Sequence edits to a minibinder against a Tolumonas DUF2750 domain-containing protein

The starting design is an 89-residue helical minibinder that sits against a largely helical face of its target, a DUF2750 domain-containing protein from Tolumonas. Every structure and binding verdict here comes from computation rather than experiment.

Starting design: MSFEEELLKIAKKAFKKDGITPKEEKKMNIDQAKLVGKYLDKLYSKEEKLKALKKIRKIVEEVVKKNPEYEVFKNHFEDILFEAKKKLQ

Target: MSYELTELERNAALRLNADYRYDHFISKVARSGELWALKDENGLLFLKSDNDETCLPVWPHAEYAQLWAVGDQAHYQPQSITLKIWLERWTDGLTQDGIAVTVFPIQGEENLVEEPSELAESLNKKLEQYAQEA

The predicted pose of the binder on its target:
Amino acid sequence: MSYELTELERNAALRLNADYRYDHFISKVARSGELWALKDENGLLFLKSDNDETCLPVWPHAEYAQLWAVGDQAHYQPQSITLKIWLERWTDGLTQDGIAVTVFPIQGEENLVEEPSELAESLNKKLEQYAQEA
Amino acid sequence: MSFEEELLKIAKKAFKKDGITPKEEKKMNIDQAKLVGKYLDKLYSKEEKLKALKKIRKIVEEVVKKNPEYEVFKNHFEDILFEAKKKLQ
Repeated sequence: MSYELTELERNAALRLNADYRYDHFISKVARSGELWALKDENGLLFLKSDNDETCLPVWPHAEYAQLWAVGDQAHYQPQSITLKIWLERWTDGLTQDGIAVTVFPIQGEENLVEEPSELAESLNKKLEQYAQEA
Repeated sequence: MSFEEELLKIAKKAFKKDGITPKEEKKMNIDQAKLVGKYLDKLYSKEEKLKALKKIRKIVEEVVKKNPEYEVFKNHFEDILFEAKKKLQ
């Protein structure tokens, strides 16, 4: 289940720079156990980075994905992915396909792009941290 | 000034700036870490410091509950508390 997203938190998160959005994504996904991509009837939405890398955009909440999907991309719908399946299957699949990830992208902003294994490492470290804090 | 009041002062300063640059983020992180260190340094024993970290965590949760916009900074503060706990062990 997606976490409760208040209007105040949403508006604050949208003003974060890419590094803070990354930190926020890691925290929320590690606690909620899910992340979101965009898809249509033909499949997942992929983007091109400034370096011409194919990347999968991911968000910590469906509302952020919906807000991103404007203009020619407005028909895309949020697709949830459980963190367990992301770590077990998607990380390896994206790596094999040469697909990077862009974490919590905002239209018109500079956005982080990293390898799926780097994202998986960050998520695993946060999960371990939360297990020790409990 | 109480821990909660100092925490709010640091958070409010960060929120009043147009855009948060990496330099401003680093300064906020340093100020938050100094605040935690200041409160732990008053205590003698490892056990007292560990109890203080738990109390500080609860204060942060209550501050964020009253000010939901600060949810975006909570993870960073939790990381400071986690690192402080690790150093005590």

The binder's fourth helix supplies most of the interface. Near its beginning, Pro68 rests on target Leu8, Val72 lies against target Ala12, Ala13 and Leu16, and Glu71 forms a salt bridge with target Lys28. Further along, Asn75 hydrogen-bonds to target Lys126 and Tyr130, Glu78 pairs with target Arg31, Asp79 pairs with target Lys126, and Phe82 covers target Gln129, Gln132 and Glu133. From the binder's second helix, Glu25, Met28 and Asn29 gather around target Tyr20.

Each mutant is made from the running best, initially the starting design, and compared with it. All edits are to the binder.

Mutant 1. Serine in place of Pro22 is predicted to be damaging. The proline, in the second helix, only grazes target Asn17, yet the mutant cannot be placed on the target with confidence. So light a contact explains little; proline's rigid ring may instead help shape this end of the helix.

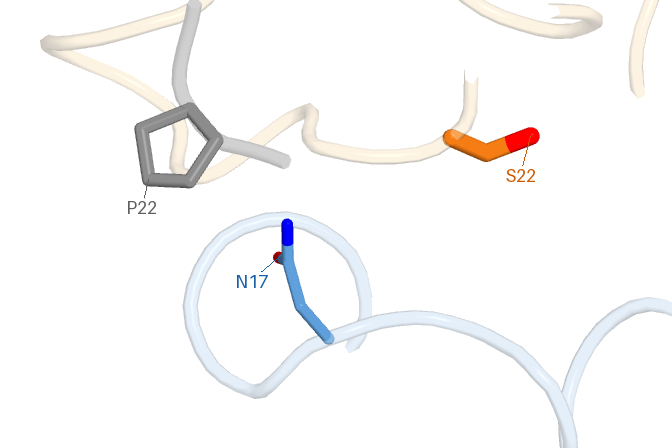
Serine in place of Pro22, laid onto the earlier pose near target Asn17, with the old side chain gray, the new one orange and target residues blue. Each close-up shows one of several predicted models, with close polar atoms joined by dashes; some don't hold up in repeat predictions, and the text doesn't count them.

Mutant 2. With tryptophan in place of Glu69, the design is less likely to bind, by the model. This fourth-helix glutamate brushes target Leu8 and Ala12. A large aromatic ring could in principle cover such nonpolar residues, but no reliable pose emerges, perhaps because there is too little room for it.

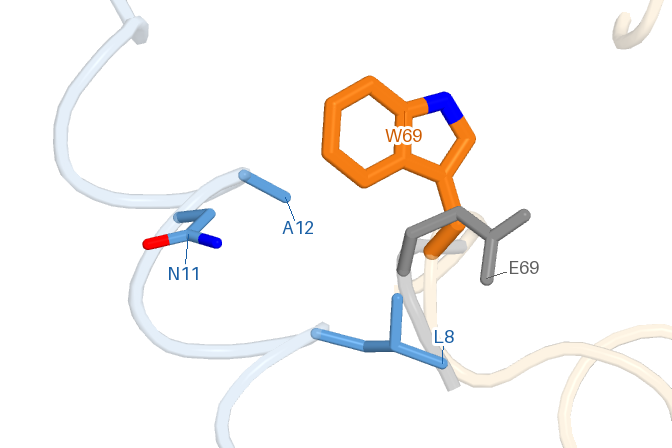
Tryptophan in place of Glu69, with target Leu8, Asn11 and Ala12.

Mutant 3. Glutamate in place of Val72 is damaging in the prediction. The valine fits against the nonpolar patch of target Ala12, Ala13 and Leu16, whereas the mutant has no dependable placement. Burying a carboxylate strips away its water, and these side chains probably offer nothing in return.

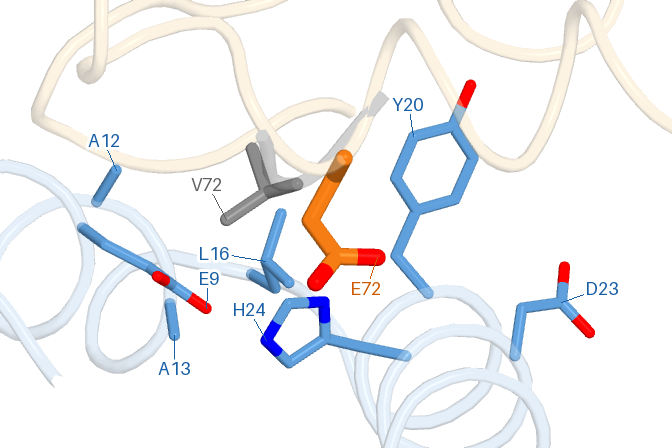
Glutamate in place of Val72, laid onto the earlier pose among target residues including Ala12, Ala13 and Leu16.

Mutant 4. The model rates phenylalanine in place of Glu71 as damaging. The glutamate lies against target Glu9 and Lys28, close to the like charge of the first and salt-bridged to the second. Phenylalanine removes both charge interactions, and the pose becomes uncertain, suggesting that the bridge is worth more than the repulsion costs.

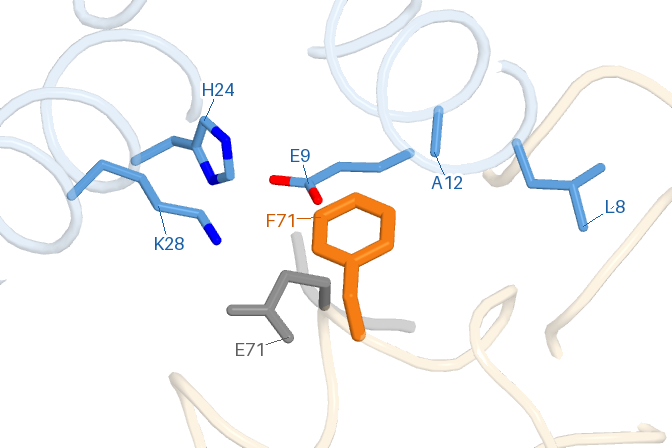
Phenylalanine in place of Glu71, with target residues including Glu9, His24 and Lys28.

Mutant 5. Tyrosine in place of Glu71 is predicted to be damaging. Its hydroxyl can form hydrogen bonds, but it has no negative charge to pair with target Lys28, and the model finds no convincing arrangement. A polar tip on the ring seems a poor substitute for the carboxylate.

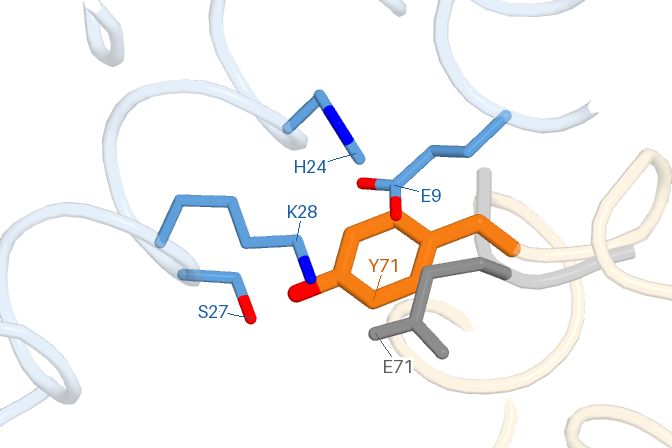
Tyrosine in place of Glu71, laid onto the earlier pose beside target Glu9, His24, Ser27 and Lys28.

Mutant 6. Aspartate in place of Asn29 is predicted to be strongly advantageous, and this mutant becomes the running best. Both residues hydrogen-bond to target Tyr20. The backbone of binder Glu25 gains a hydrogen bond to the same tyrosine, while binder Asn75 loses its bond to target Tyr130. Aspartate has nearly asparagine's shape but is a stronger hydrogen-bond acceptor, which may seat the second helix better.

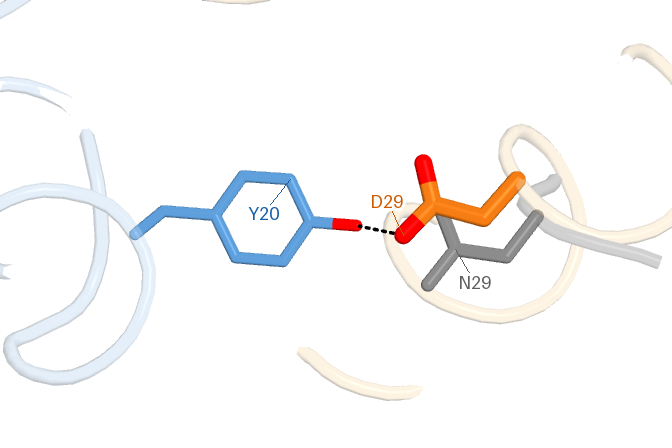
Aspartate in place of Asn29, with target Tyr20.

Mutant 7. Glutamate in place of His76 leaves the design far less likely to bind, by the model. From the fourth helix, the histidine leans on target Tyr20 and hydrogen-bonds to target Asp23. Glutamate loses both contacts and sets a negative charge beside that aspartate; the backbone bond from binder Glu25 to target Tyr20 also goes. Repulsion and lost packing probably both contribute.

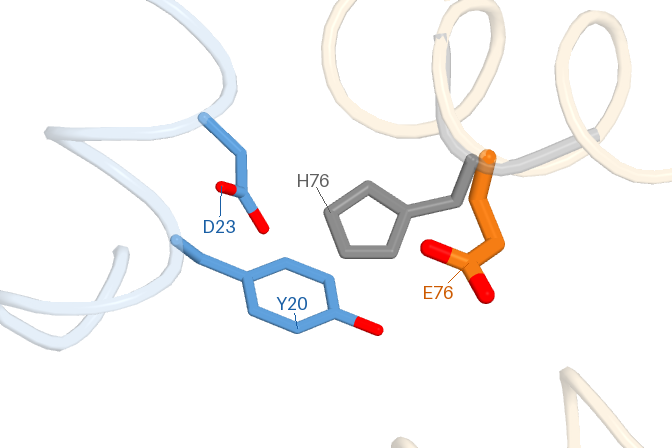
Glutamate in place of His76, with target Tyr20 and Asp23.

Mutant 8. With phenylalanine in place of Gln32, the design is more likely to bind, by the model, and the edit joins Asp29 in the running best. Neither side chain makes a lasting contact with the target, so the interface does not explain the gain. The ring might steady the second helix within the binder's own fold.

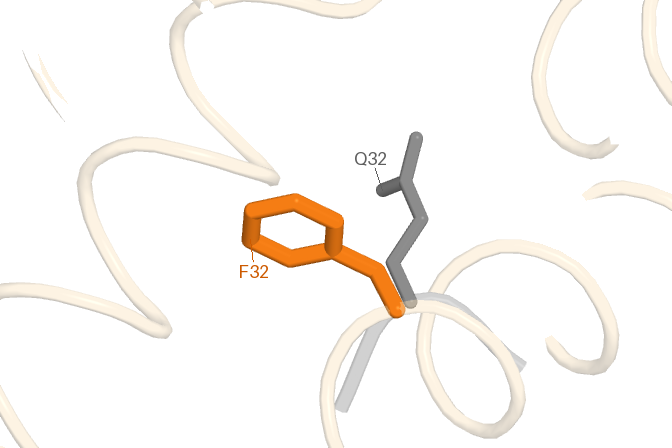
Phenylalanine in place of Gln32, with no target residue close enough to be drawn.

Mutant 9. Phenylalanine in place of Glu71, now alongside Asp29 and Phe32, is predicted to be severely damaging. Once more the charge that pairs with target Lys28 is removed, and no trustworthy pose remains. The second-helix edits apparently cannot make up for it.

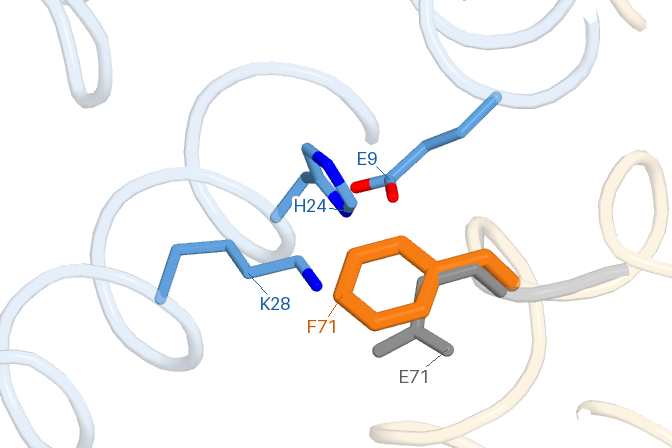
Phenylalanine in place of Glu71, laid onto the earlier pose beside target Glu9, His24 and Lys28.

Mutant 10. Tryptophan in place of Phe15 makes binding much less likely, by the model. At this loop position either ring lies against target Ala12 and Arg15, but in the mutant, binder Glu69 no longer rests on target Leu8. The larger ring gains no new partner and may nudge the neighbouring interface out of place.

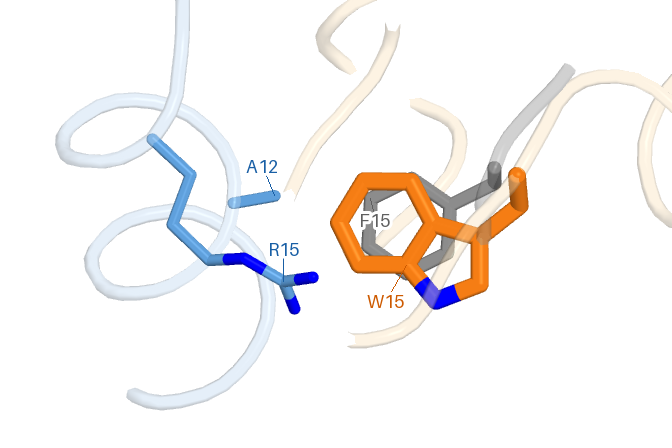
Tryptophan in place of Phe15, with target Ala12 and Arg15.

Mutant 11. The prediction for leucine in place of Val72 is that it is highly damaging. Valine's fit against target Ala12, Ala13 and Leu16 gives way to an unresolved pose. Leucine is also nonpolar, but it is longer and branches further from the backbone. Taken with the glutamate mutant, this suggests that the patch selects for size and shape as well as hydrophobicity.

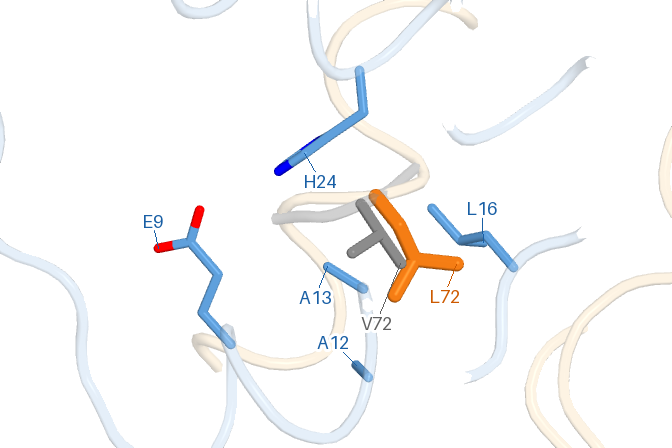
Leucine in place of Val72, with target residues including Ala12, Ala13 and Leu16.

Mutant 12. Isoleucine in place of Glu25 is predicted to be advantageous and is carried into the running best. It gives up glutamate's hydrogen bond to target Asn17 but stays against target Tyr20. Binder Pro22 now meets that tyrosine too, and binder Lys85 hydrogen-bonds to the backbone of target Gln132. In exchange, the binder loses the packing of Glu71 on target Lys28 (their salt bridge survives), the contact of Phe73 with target Tyr20, and the hydrogen bond from His76 to target Asp23. A nonpolar side chain plausibly suits the tyrosine ring better, and it removes a negative charge that began near target Asp23.

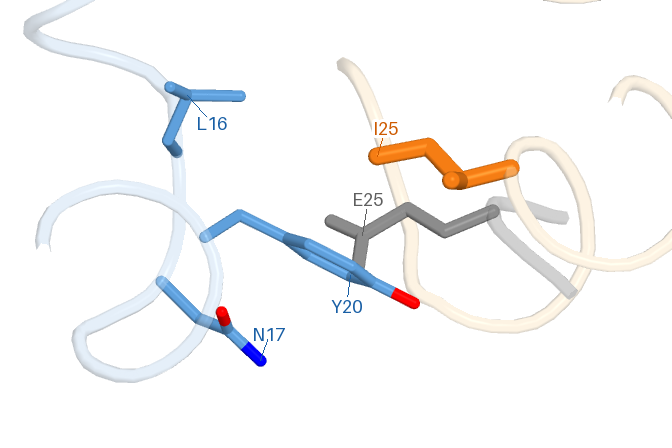
Isoleucine in place of Glu25, with target Leu16, Asn17 and Tyr20.

Mutant 13. With glutamate in place of Asn75, the model finds the design less likely to bind. Both residues touch target Ser27, but the hydrogen bond switches from target Lys126 to target His24, and binder Glu71 regains its packing on target Lys28. Although a negative charge might be expected to suit Lys126, the shorter amide seems better positioned to engage it.

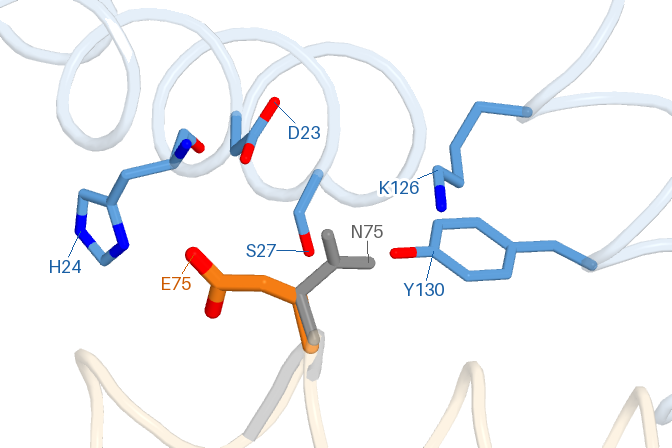
Glutamate in place of Asn75, with target Asp23, His24, Ser27, Lys126 and Tyr130.

Mutant 14. Glutamine in place of Lys16 is predicted to be tolerated, with about the same outcome as the running best, and is not kept. Both loop residues merely skim target Arg15, while binder Glu71 recovers its packing on target Lys28. The positive charge appears to matter little at this fringe position.

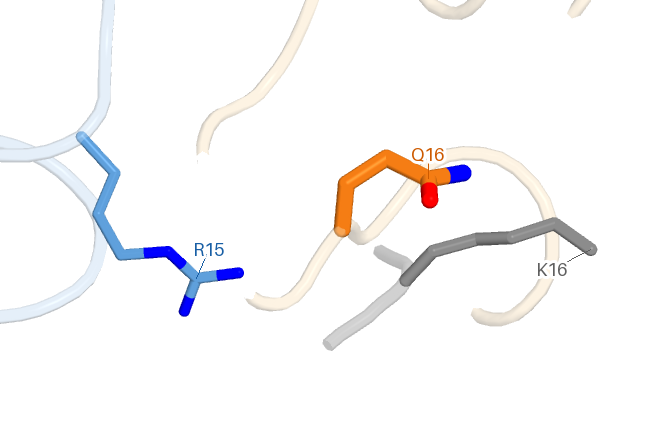
Glutamine in place of Lys16, with target Arg15.

Mutant 15. Serine in place of Asp79 comes out as damaging in the model. The aspartate makes a salt bridge with target Lys126 and a hydrogen bond to target Gln129, whereas serine manages only a hydrogen bond to the lysine. A short, neutral hydroxyl probably cannot replace a carboxylate that serves both partners.

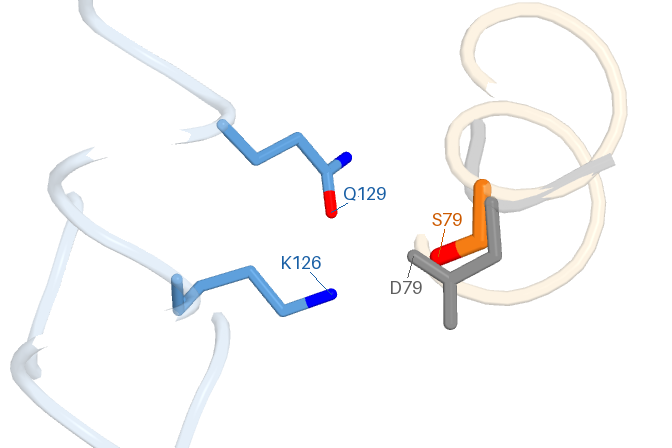
Serine in place of Asp79, with target Lys126 and Gln129.

Mutant 16. Arginine in place of Glu71 gives a design far less likely to bind, by the model. It still lies against target Glu9 and now forms a salt bridge with it, but the bridge to target Lys28 disappears. Binder Lys74 also ends up near the like charge of target Arg31, and binder Asn75 loses its hydrogen bond to target Lys126. Changing partners may shift the fourth helix enough to upset its other pairings.

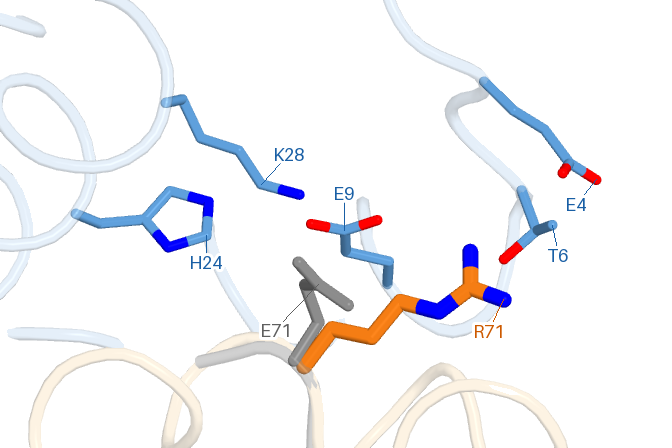
Arginine in place of Glu71, with target residues including Glu9, His24 and Lys28.

Mutant 17. Aspartate in place of Gly19 is tolerated, with essentially no predicted change, and the running best stands. The loop glycine has only a glancing contact with target Arg15, and aspartate makes no persistent contact at all. An opposite charge in the vicinity does not guarantee a salt bridge.

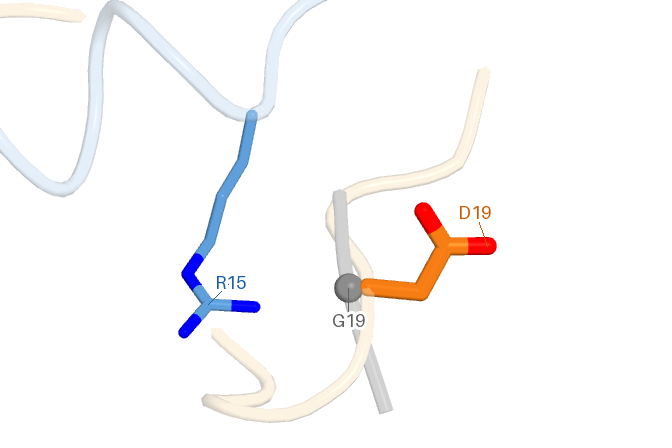
Aspartate in place of Gly19, with target Arg15.

The best design overall is mutant 12, which carries isoleucine in place of Glu25, aspartate in place of Asn29 and phenylalanine in place of Gln32. By the model, it is far more likely to bind than the starting design, and its interface is predicted with confidence.

Final design: MSFEEELLKIAKKAFKKDGITPKEIKKMDIDFAKLVGKYLDKLYSKEEKLKALKKIRKIVEEVVKKNPEYEVFKNHFEDILFEAKKKLQ

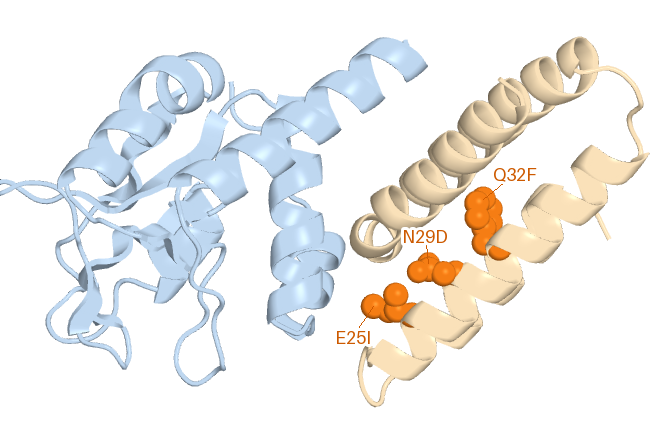
The whole final complex, with the target pale blue, the binder pale orange and the side chains that differ from the start as orange spheres.

Against this target, the predictions favor a binder whose fourth helix matches both shape and charge. They prefer a compact valine at binder position 72, against target Ala12, Ala13 and Leu16, with phenylalanine over tryptophan at nearby position 15. They favor acidic side chains at binder positions 71 and 79, facing target Lys28 and Lys126, along with asparagine at 75 and histidine at 76. Binder Pro68, Glu78 and Phe82 also line the interface, though no mutant tests them.

On the second helix, the predictions favor proline at 22 and nonpolar isoleucine at 25, both against target Tyr20. They also favor aspartate at 29 and phenylalanine at 32, although neither is among the final design's steady contacts. Binder loop positions 16 and 19 accept the polar edits tried, without gain. What the predictions advise against in the binder is extra bulk at 15, 69 or 72, a negative charge facing the target's nonpolar patch or its Asp23, and any edit that gives up the pairings with target Lys28 and Lys126.